# A helical minibinder against Streptococcus ratti Asp3

The target is the accessory Sec system protein Asp3 from Streptococcus ratti, and the starting design is an 80-residue minibinder.

Target sequence: MYWKRVSNLNYLYGSSIHINGRKIRFYNELMPPSLLIQEWNSLSSYQSNQLQPDLPLLKKGSLYQISSYIQLVPEKSLYVRIEFFDRFSQLIDFKIFKEMTGQFRYPESAYSYRIQLVNAGCQSIEFDHLLLQSCS

Starting design: DEIDRAVEAVLALAPDDAGKSERVRRWKRELRELLRDLKKSKSSRRFQIAVLRDYAQLFGQGASPEDLEAIRSRIAELAQ

In silico complex, binder last:
């Protein structure tokens, strides 16, 4: 997962962003805790003019690994959050990976998911990508 | 200790009644473990606040709008 198109959300609270190839440098000191910095969705959305989902289809009950290729200042100032939804778009579970890496099992009742980067006190982010892999 | 009091308020949004979902009990255990782990780091205050806001949203799905808003306001004060 690479950084998606820079959006108005990425400039909230006076953030600055610099692009060098696929790498993103994001700077902000005023962003509140729990503010969403980036999001990848498993469903397409006509409202956002997104024709393809950002994330692959996952196998129910299977184990997956997230790995991050990111530099943070300060350390432990960002986390990965995964949200799982049923077929009625109701949140049925979530997971927080405080180390920007971790394993999760795709819930049997899940029909969609999204992966998010959440502010936990970051000053700067140098982002390359997140990797989602099957553990089997 | 303002964070500790806020944690108890967030946990109370989803009462641990007999016959309640094992999922709610797991979420409460995971929150307590996550916060305990974060407190080992002296510079984790903003991280703890962010996690509390996430779990308040999660537990607040079944709570009254008034109770949820009161707790969200309390957590917002911690961030200031």
């Amino acid at each position: 997962m690479y950084w998606k198109r820079v959006s108005n959300l990425n400039y909230l609270y006076g953030s600055s962003i610099h692009i060098n190839g696929r790498k993103i440098r994001f700077y902000n000191e005023l962003m509140p805790p729990s503010l969403l910095i980036q999001e990848w969705n498993s469903l397409s959305s006509y409202q956002s003019n997104q024709l393809q989902p950002d994330l692959p289809l996952l196998k129910k009950g299977s184990l997956y690994q997230i790995s991050s290729y990111i530099q943070l200042v300060p350390e432990k100032s960002l986390y990965v959050r995964i949200e799982f939804f049923d077929r009625f778009s109701q949140l049925i579970d979530f997971k927080i990976f405080k180390e920007m890496t971790g394993q999760f099992r795709y819930p049997e009742s899940a029909y969609s998911y999204r992966i998010q980067l959440v502010n936990a006190g970051c000053q700067s982010i140098e982002f390359d990508h997140l990797l989602l892999q099957s553990c089997s | 200790d303002e964070i500790d009091r806020a944690v108890e308020a967030v946990l109370a949004l989803a009462p641990d009644d007999a016959g309640k979902s094992e999922r709610v009990r797991r979420w409460k255990r995971e929150l307590r473990e996550l916060l305990r782990d974060l407190k080992k780091s002296k510079s984790s205050r903003r991280f703890q606040i962010a996690v509390l806001r996430d779990y308040a949203q999660l537990f607040g799905q079944g709570a009254s709008p008034e109770d949820l808003e009161a707790i969200r306001s309390r957590i917002a004060e911690l961030a200031q």

The binder sits mainly on its second and third helices. Helix 2 runs along the target stretch from Ile92 to Lys98, while helix 3 covers target Pro33, Ser34, Tyr79, Arg81, Phe94 and Ala120. All structures and effects on binding here are computational judgments from a model, with nothing measured. Each variant edits the template, meaning the best binder so far.

## The Asp93 strand and the central patch

The first variant changes Trp27 to Lys. The tryptophan packs on target Ile92 and Asp93 and hydrogen-bonds to the latter. Predicted affinity holds steady, and the template stays. Lysine forms a salt bridge with Asp93 and bonds to the target backbone at Phe94, perhaps offsetting the lost ring.

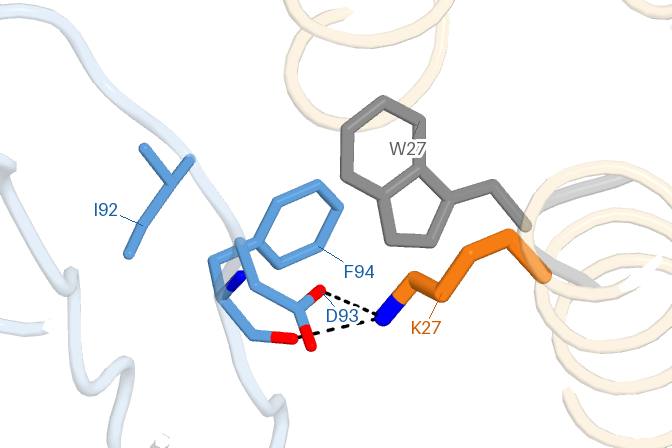
Trp27 to Lys beside Ile92, Asp93 and Phe94, with the old side chain gray, the new one orange and target residues blue. Throughout, dashed lines are the polar contacts of just the one model drawn; a bond that most other predictions lack is treated as absent in the text.

Next come Arg46 to Tyr and Asp54 to Thr. Arg46 touches target Met31, Pro33 and Gly121, while Asp54 hydrogen-bonds to target Ser34 and Tyr79 and pairs with Arg81. Predicted affinity falls sharply, and the model finds no reliable placement. Losing the aspartate's polar network is a plausible cause, though neither edit is isolated.

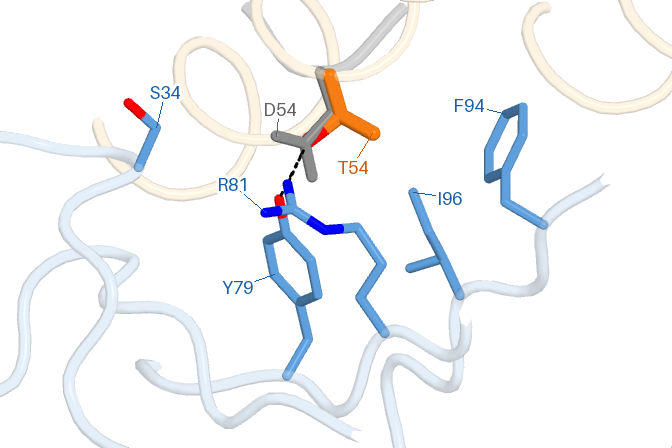
Asp54 to Thr near target Ser34, Tyr79, Arg81, Phe94 and Ile96.

Another variant combines Trp27 to His, Tyr55 to Met and Gln61 to Val. Trp27 lies on target Ile92 and Asp93, Tyr55 covers Phe94 and Ile96, and Gln61 grazes Leu91. The result is a large predicted loss. The pose is too uncertain to read, though giving up so much aromatic surface may matter.

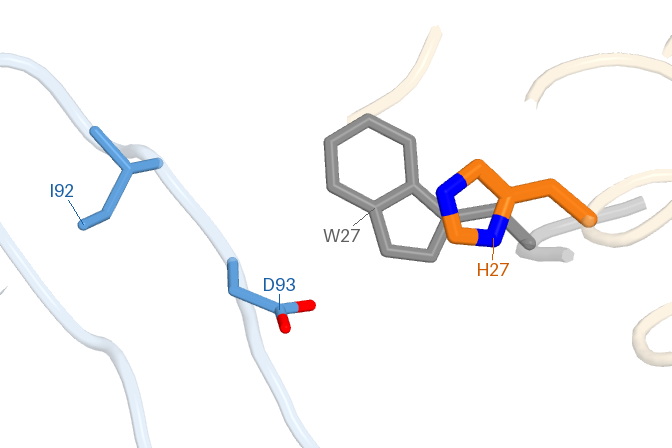
Trp27 to His, overlaid on the template's pose, by target Ile92 and Asp93.

## Around Lys98 and Tyr79

Ser43, a binder loop residue with no lasting target contact, changes to Tyr. This is predicted to boost binding, and the variant becomes the template. The ring packs on target Lys76 and Lys98, probably exploiting the long hydrocarbon stems that a serine is too short to cover.

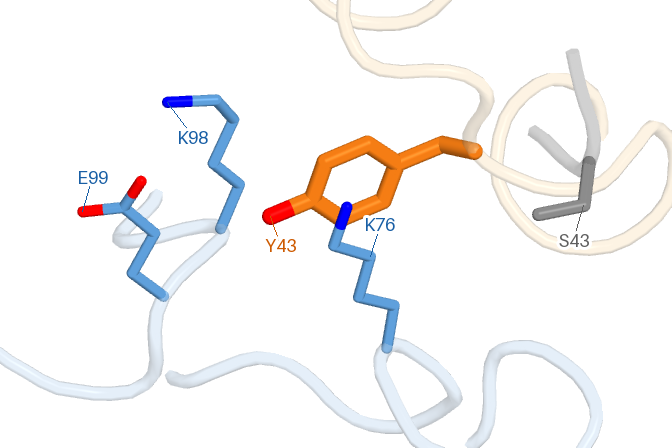
Ser43 to Tyr, with the earlier binder superposed, near target Lys76, Lys98 and Glu99.

On helix 2, Arg26 to Ala accompanies Leu34 to Ile. Arg26 pairs with target Asp93 but lies near the like-charged Lys95, and Leu34 packs on target Ile96 and Lys98. Predicted affinity barely moves, so neither edit is kept. Ala26 loses contact and Ile34 retains only Ile96, suggesting that the arginine's attraction and repulsion may roughly cancel.

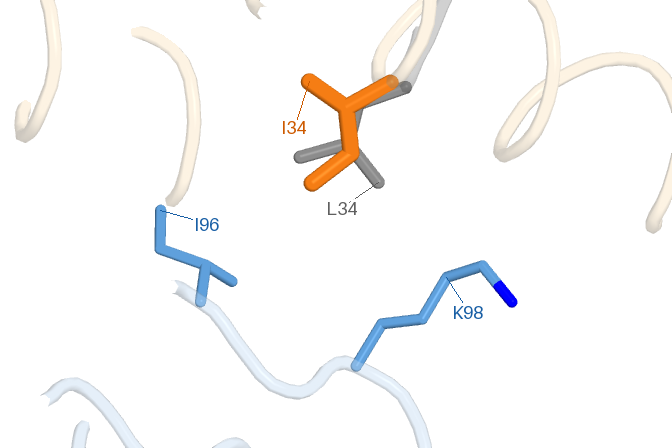
Leu34 to Ile beside target Ile96 and Lys98.

Ala50 to Val alters a residue nestled among target Pro33, Ser34, Tyr79 and Ala120, with its backbone hydrogen-bonded to Tyr79. Predicted affinity decreases steeply. Valine touches the same neighbors, but the hydrogen bond disappears. The site probably lacks room for a branched side chain.

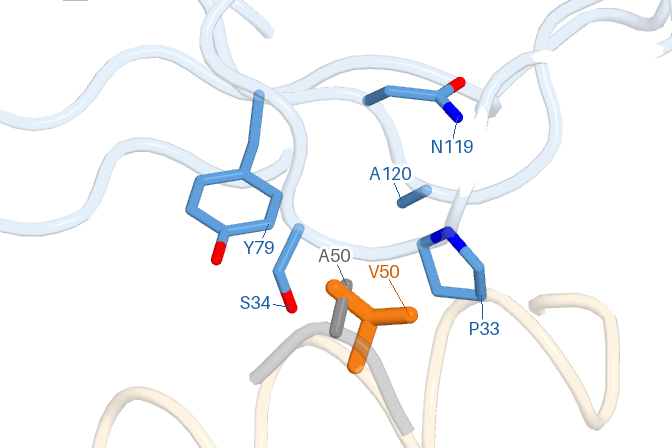
Ala50 to Val among target Pro33, Ser34, Tyr79, Asn119 and Ala120.

## The Phe94 patch and the flanks of helix 2

Leu58, which rests on target Phe94, changes to Phe. Predicted binding is essentially unchanged, and the template keeps leucine. The ring also reaches target Leu91, but that extra packing apparently adds little here.

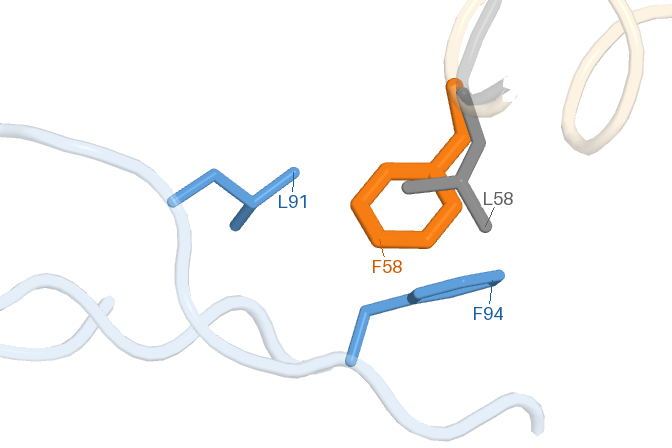
Leu58 to Phe against target Leu91 and Phe94.

The next variant makes Ser41 to Glu, Tyr43 to Ser and Leu58 to Tyr. Ser41 has a backbone hydrogen bond to target Lys76, Tyr43 covers Lys76 and Lys98, and Leu58 touches Phe94. Predicted affinity stays level, as does the template.

Ser43 makes no steady contact. Glu41 forms salt bridges with both target lysines, though it approaches the like-charged Glu99, and Tyr58 spreads over target Arg81, Leu91 and Phe94 while bonding to Glu83. These additions may compensate for removing Tyr43.

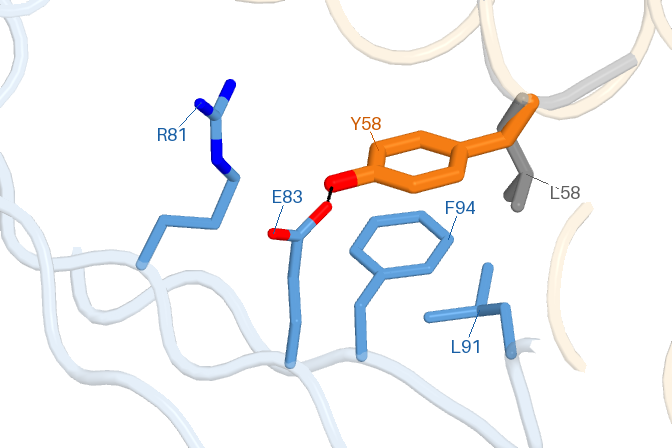
Leu58 to Tyr near target Arg81, Glu83, Leu91 and Phe94.

Trp27 to Lys and Ser41 to Glu now appear together, with Tyr43 in place. Trp27 packs on and bonds to target Asp93, and Ser41 bonds through its backbone to Lys76. Predicted affinity rises, and both edits enter the template.

Lys27 pairs with target Asp93 and bonds to the Phe94 backbone. Glu41 keeps the Lys76 bond and pairs with target Lys98, as binder Asp37 loses that partner. Charge matching is a likely reason, but Lys27 was neutral alone earlier, so the benefit may depend on Glu41 or on the combination.

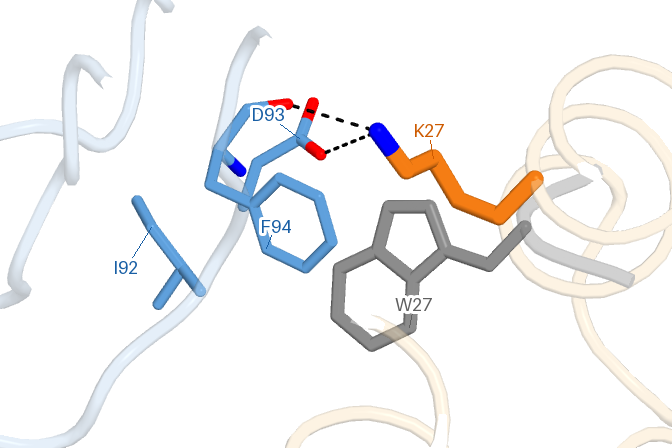
Trp27 to Lys alongside target Ile92, Asp93 and Phe94.

Leu31 to Ala, Arg46 to Gln and Leu58 to Phe follow. Leu31 has no regular target partner, Arg46 touches target Gly121 and the Met31 backbone, and Leu58 now packs on Leu91 and Phe94. The set gives a predicted gain and is carried forward.

Ala31 stays off the target, Gln46 only brushes it, and Phe58 lies along target Leu91 through Phe94. Broader packing may help, but Phe58 made no difference alone earlier, so the credit cannot be assigned.

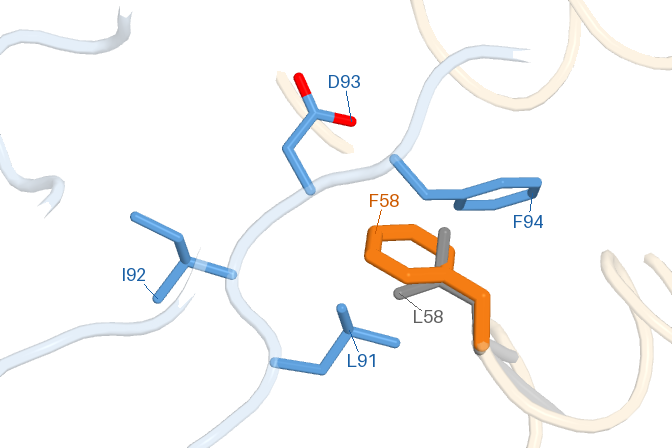
Leu58 to Phe along target Leu91, Ile92, Asp93 and Phe94.

## The pocket between Lys76 and Ala120

Leu38 to Gln and Glu41 to Tyr both alter neighbors of target Lys98, which the leucine packs on and the glutamate pairs with. The edits are predicted to diminish binding. Gln38 loses contact, and Tyr41 keeps only the backbone bond to target Lys76. Stripping both packing and a countercharge from Lys98 probably explains the loss.

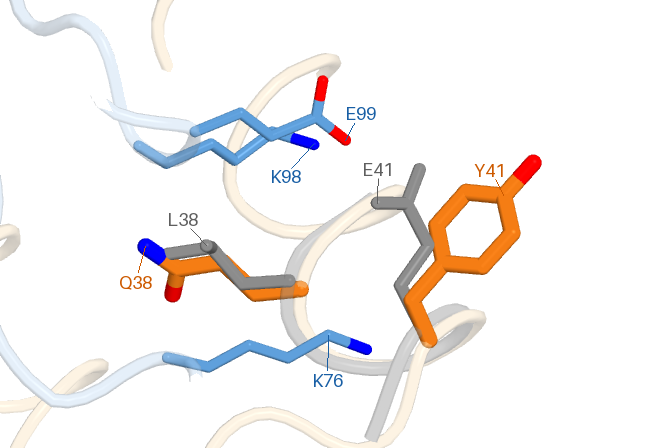
Glu41 to Tyr and Leu38 to Gln near target Lys76, Lys98 and Glu99.

Leu38 to Phe is then paired with Phe47 to Leu. Leu38 touches target Lys98, while Phe47 fits among target Lys76, Ser77, Tyr79, Lys98 and Ala120. Predicted affinity falls. Phe38 still meets Lys98, but Leu47 reaches only Tyr79 and Ala120, suggesting an underfilled pocket.

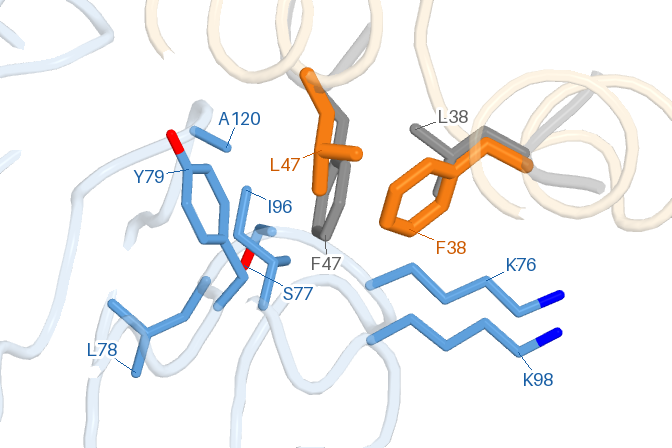
Phe47 to Leu and Leu38 to Phe near target Lys76, Tyr79, Lys98 and Ala120.

Phe47 to Tyr edits the same pocket, together with Val51 to Phe, whose valine packs on target Tyr79 and Ile96. This too brings a predicted loss. Tyr47 bonds to the target's Lys98 backbone but leaves Ser77, and Phe51 hardly meets Tyr79 and loses Ile96. The added bulk may fit poorly at either position.

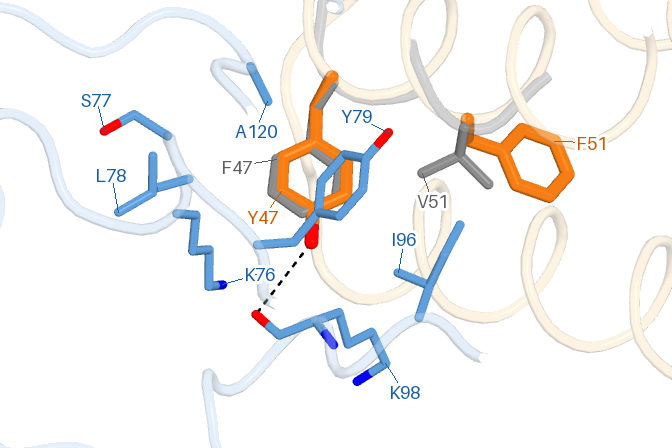
Phe47 to Tyr and Val51 to Phe near target Ser77, Tyr79, Ile96 and Lys98.

Another variant joins Arg23 to Asn, Lys27 to Gln and Phe47 to Trp. Arg23 bonds to the target backbone at Ile92, Lys27 pairs with Asp93, and Phe47 occupies its pocket. Predicted affinity decreases.

Asn23 preserves its bond, while Gln27 trades the salt bridge for a hydrogen bond. Trp47 bonds to the target's Lys76 backbone and reaches Ile96, but leaves Ser77. The missing charge or the larger ring could be responsible.

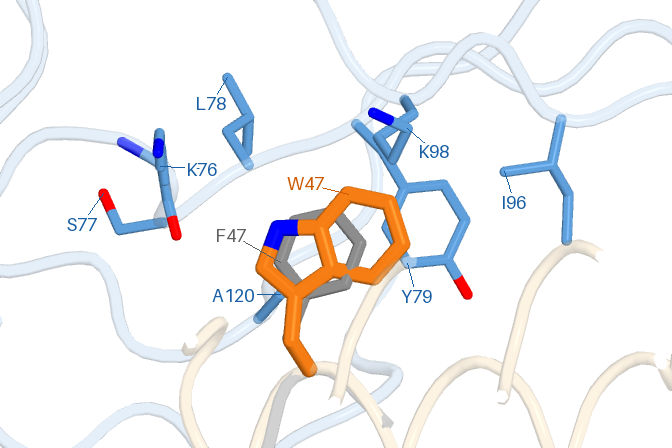
Phe47 to Trp among target Lys76, Ser77, Tyr79, Ile96, Lys98 and Ala120.

## The rim and the strand face

Arg23 to Met and Arg53 to Pro replace residues that hydrogen-bond to the target's Ile92 backbone and Ser34, respectively. There is little predicted change, and the template stands. Both replacements only skim their partners, so those bonds appear dispensable, even though proline usually strains a helix.

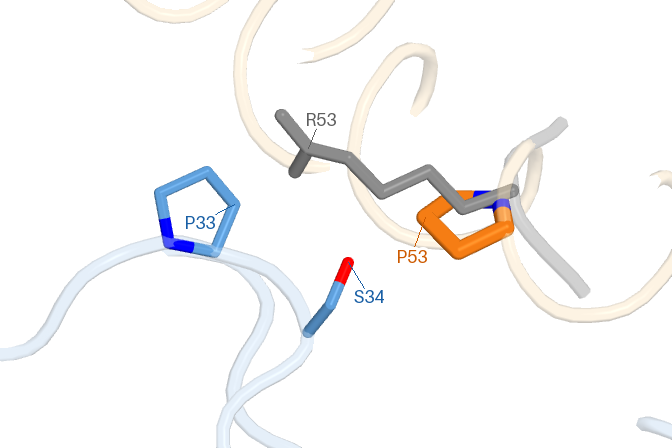
Arg53 to Pro beside target Pro33 and Ser34.

Next are Tyr43 to Leu, Val51 to Ile and Phe58 to His. Tyr43 covers target Lys76 and Lys98, Val51 touches Tyr79 and Ile96, and Phe58 spans Leu91 through Phe94. The combination is predicted to diminish binding.

Ile51 keeps its partners, but Leu43 loses target Lys98. His58 holds Phe94 while turning toward target Arg81 and bonding to Glu83. Reduced coverage at binder positions 43 and 58 is a plausible cause.

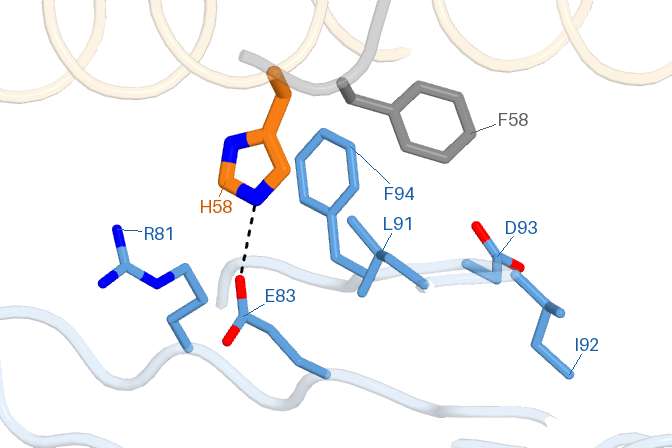
Phe58 to His near target Arg81, Glu83, Leu91 and Phe94.

Lys27 to Phe and Glu41 to Ser replace the residues paired with target Asp93 and Lys98. Predicted affinity falls a long way. Phe27 only packs on target Phe94, and Ser41 loses steady contact. The lost salt bridges likely contribute, although earlier templates managed with Trp27 and Ser41, so they may not explain the whole drop.

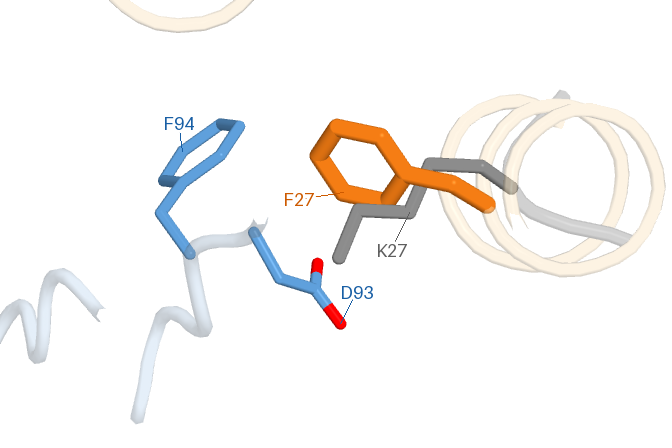
Lys27 to Phe beside target Asp93 and Phe94.

## What Asp3 wants from a binder

The best design carries Trp27 to Lys, Leu31 to Ala, Ser41 to Glu, Ser43 to Tyr, Arg46 to Gln and Leu58 to Phe. Its modelled interface is confident, with a large predicted gain over the start.

Final design: DEIDRAVEAVLALAPDDAGKSERVRRKKREARELLRDLKKEKYSRQFQIAVLRDYAQFFGQGASPEDLEAIRSRIAELAQ

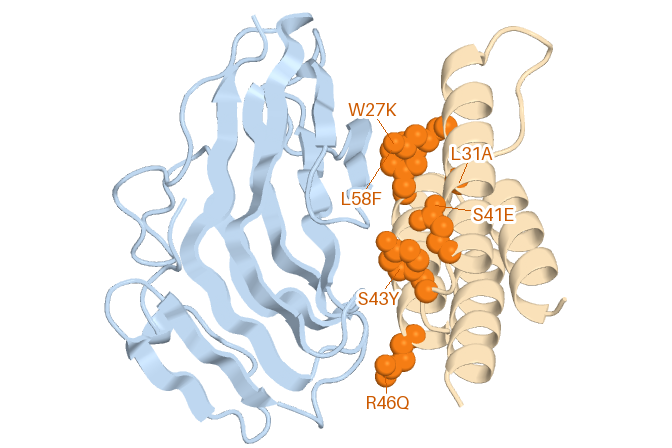
The final complex, with the target pale blue, the binder pale orange and side chains that differ from the start as orange spheres.

The predictions favor a compact center on helix 3, with small Ala50 and Val51 against target Tyr79 and acidic Asp54 facing target Arg81. Aromatic rings surround it: binder Phe47 in the pocket by Ala120, Tyr43 across the target's Lys76 and Lys98, and Tyr55 and Phe58 on target Phe94. On helix 2, they favor Lys27 opposite target Asp93, with Leu38 and Glu41 against target Lys98. Binder positions 23, 26 and 53 appear more forgiving.

The clearest single edits are tyrosine at binder position 43, which raises predicted affinity, and valine at position 50, which sharply lowers it. Combined edits further caution against replacing Phe47 or Asp54, putting a ring at position 51, or removing the charges at positions 27 and 41 together.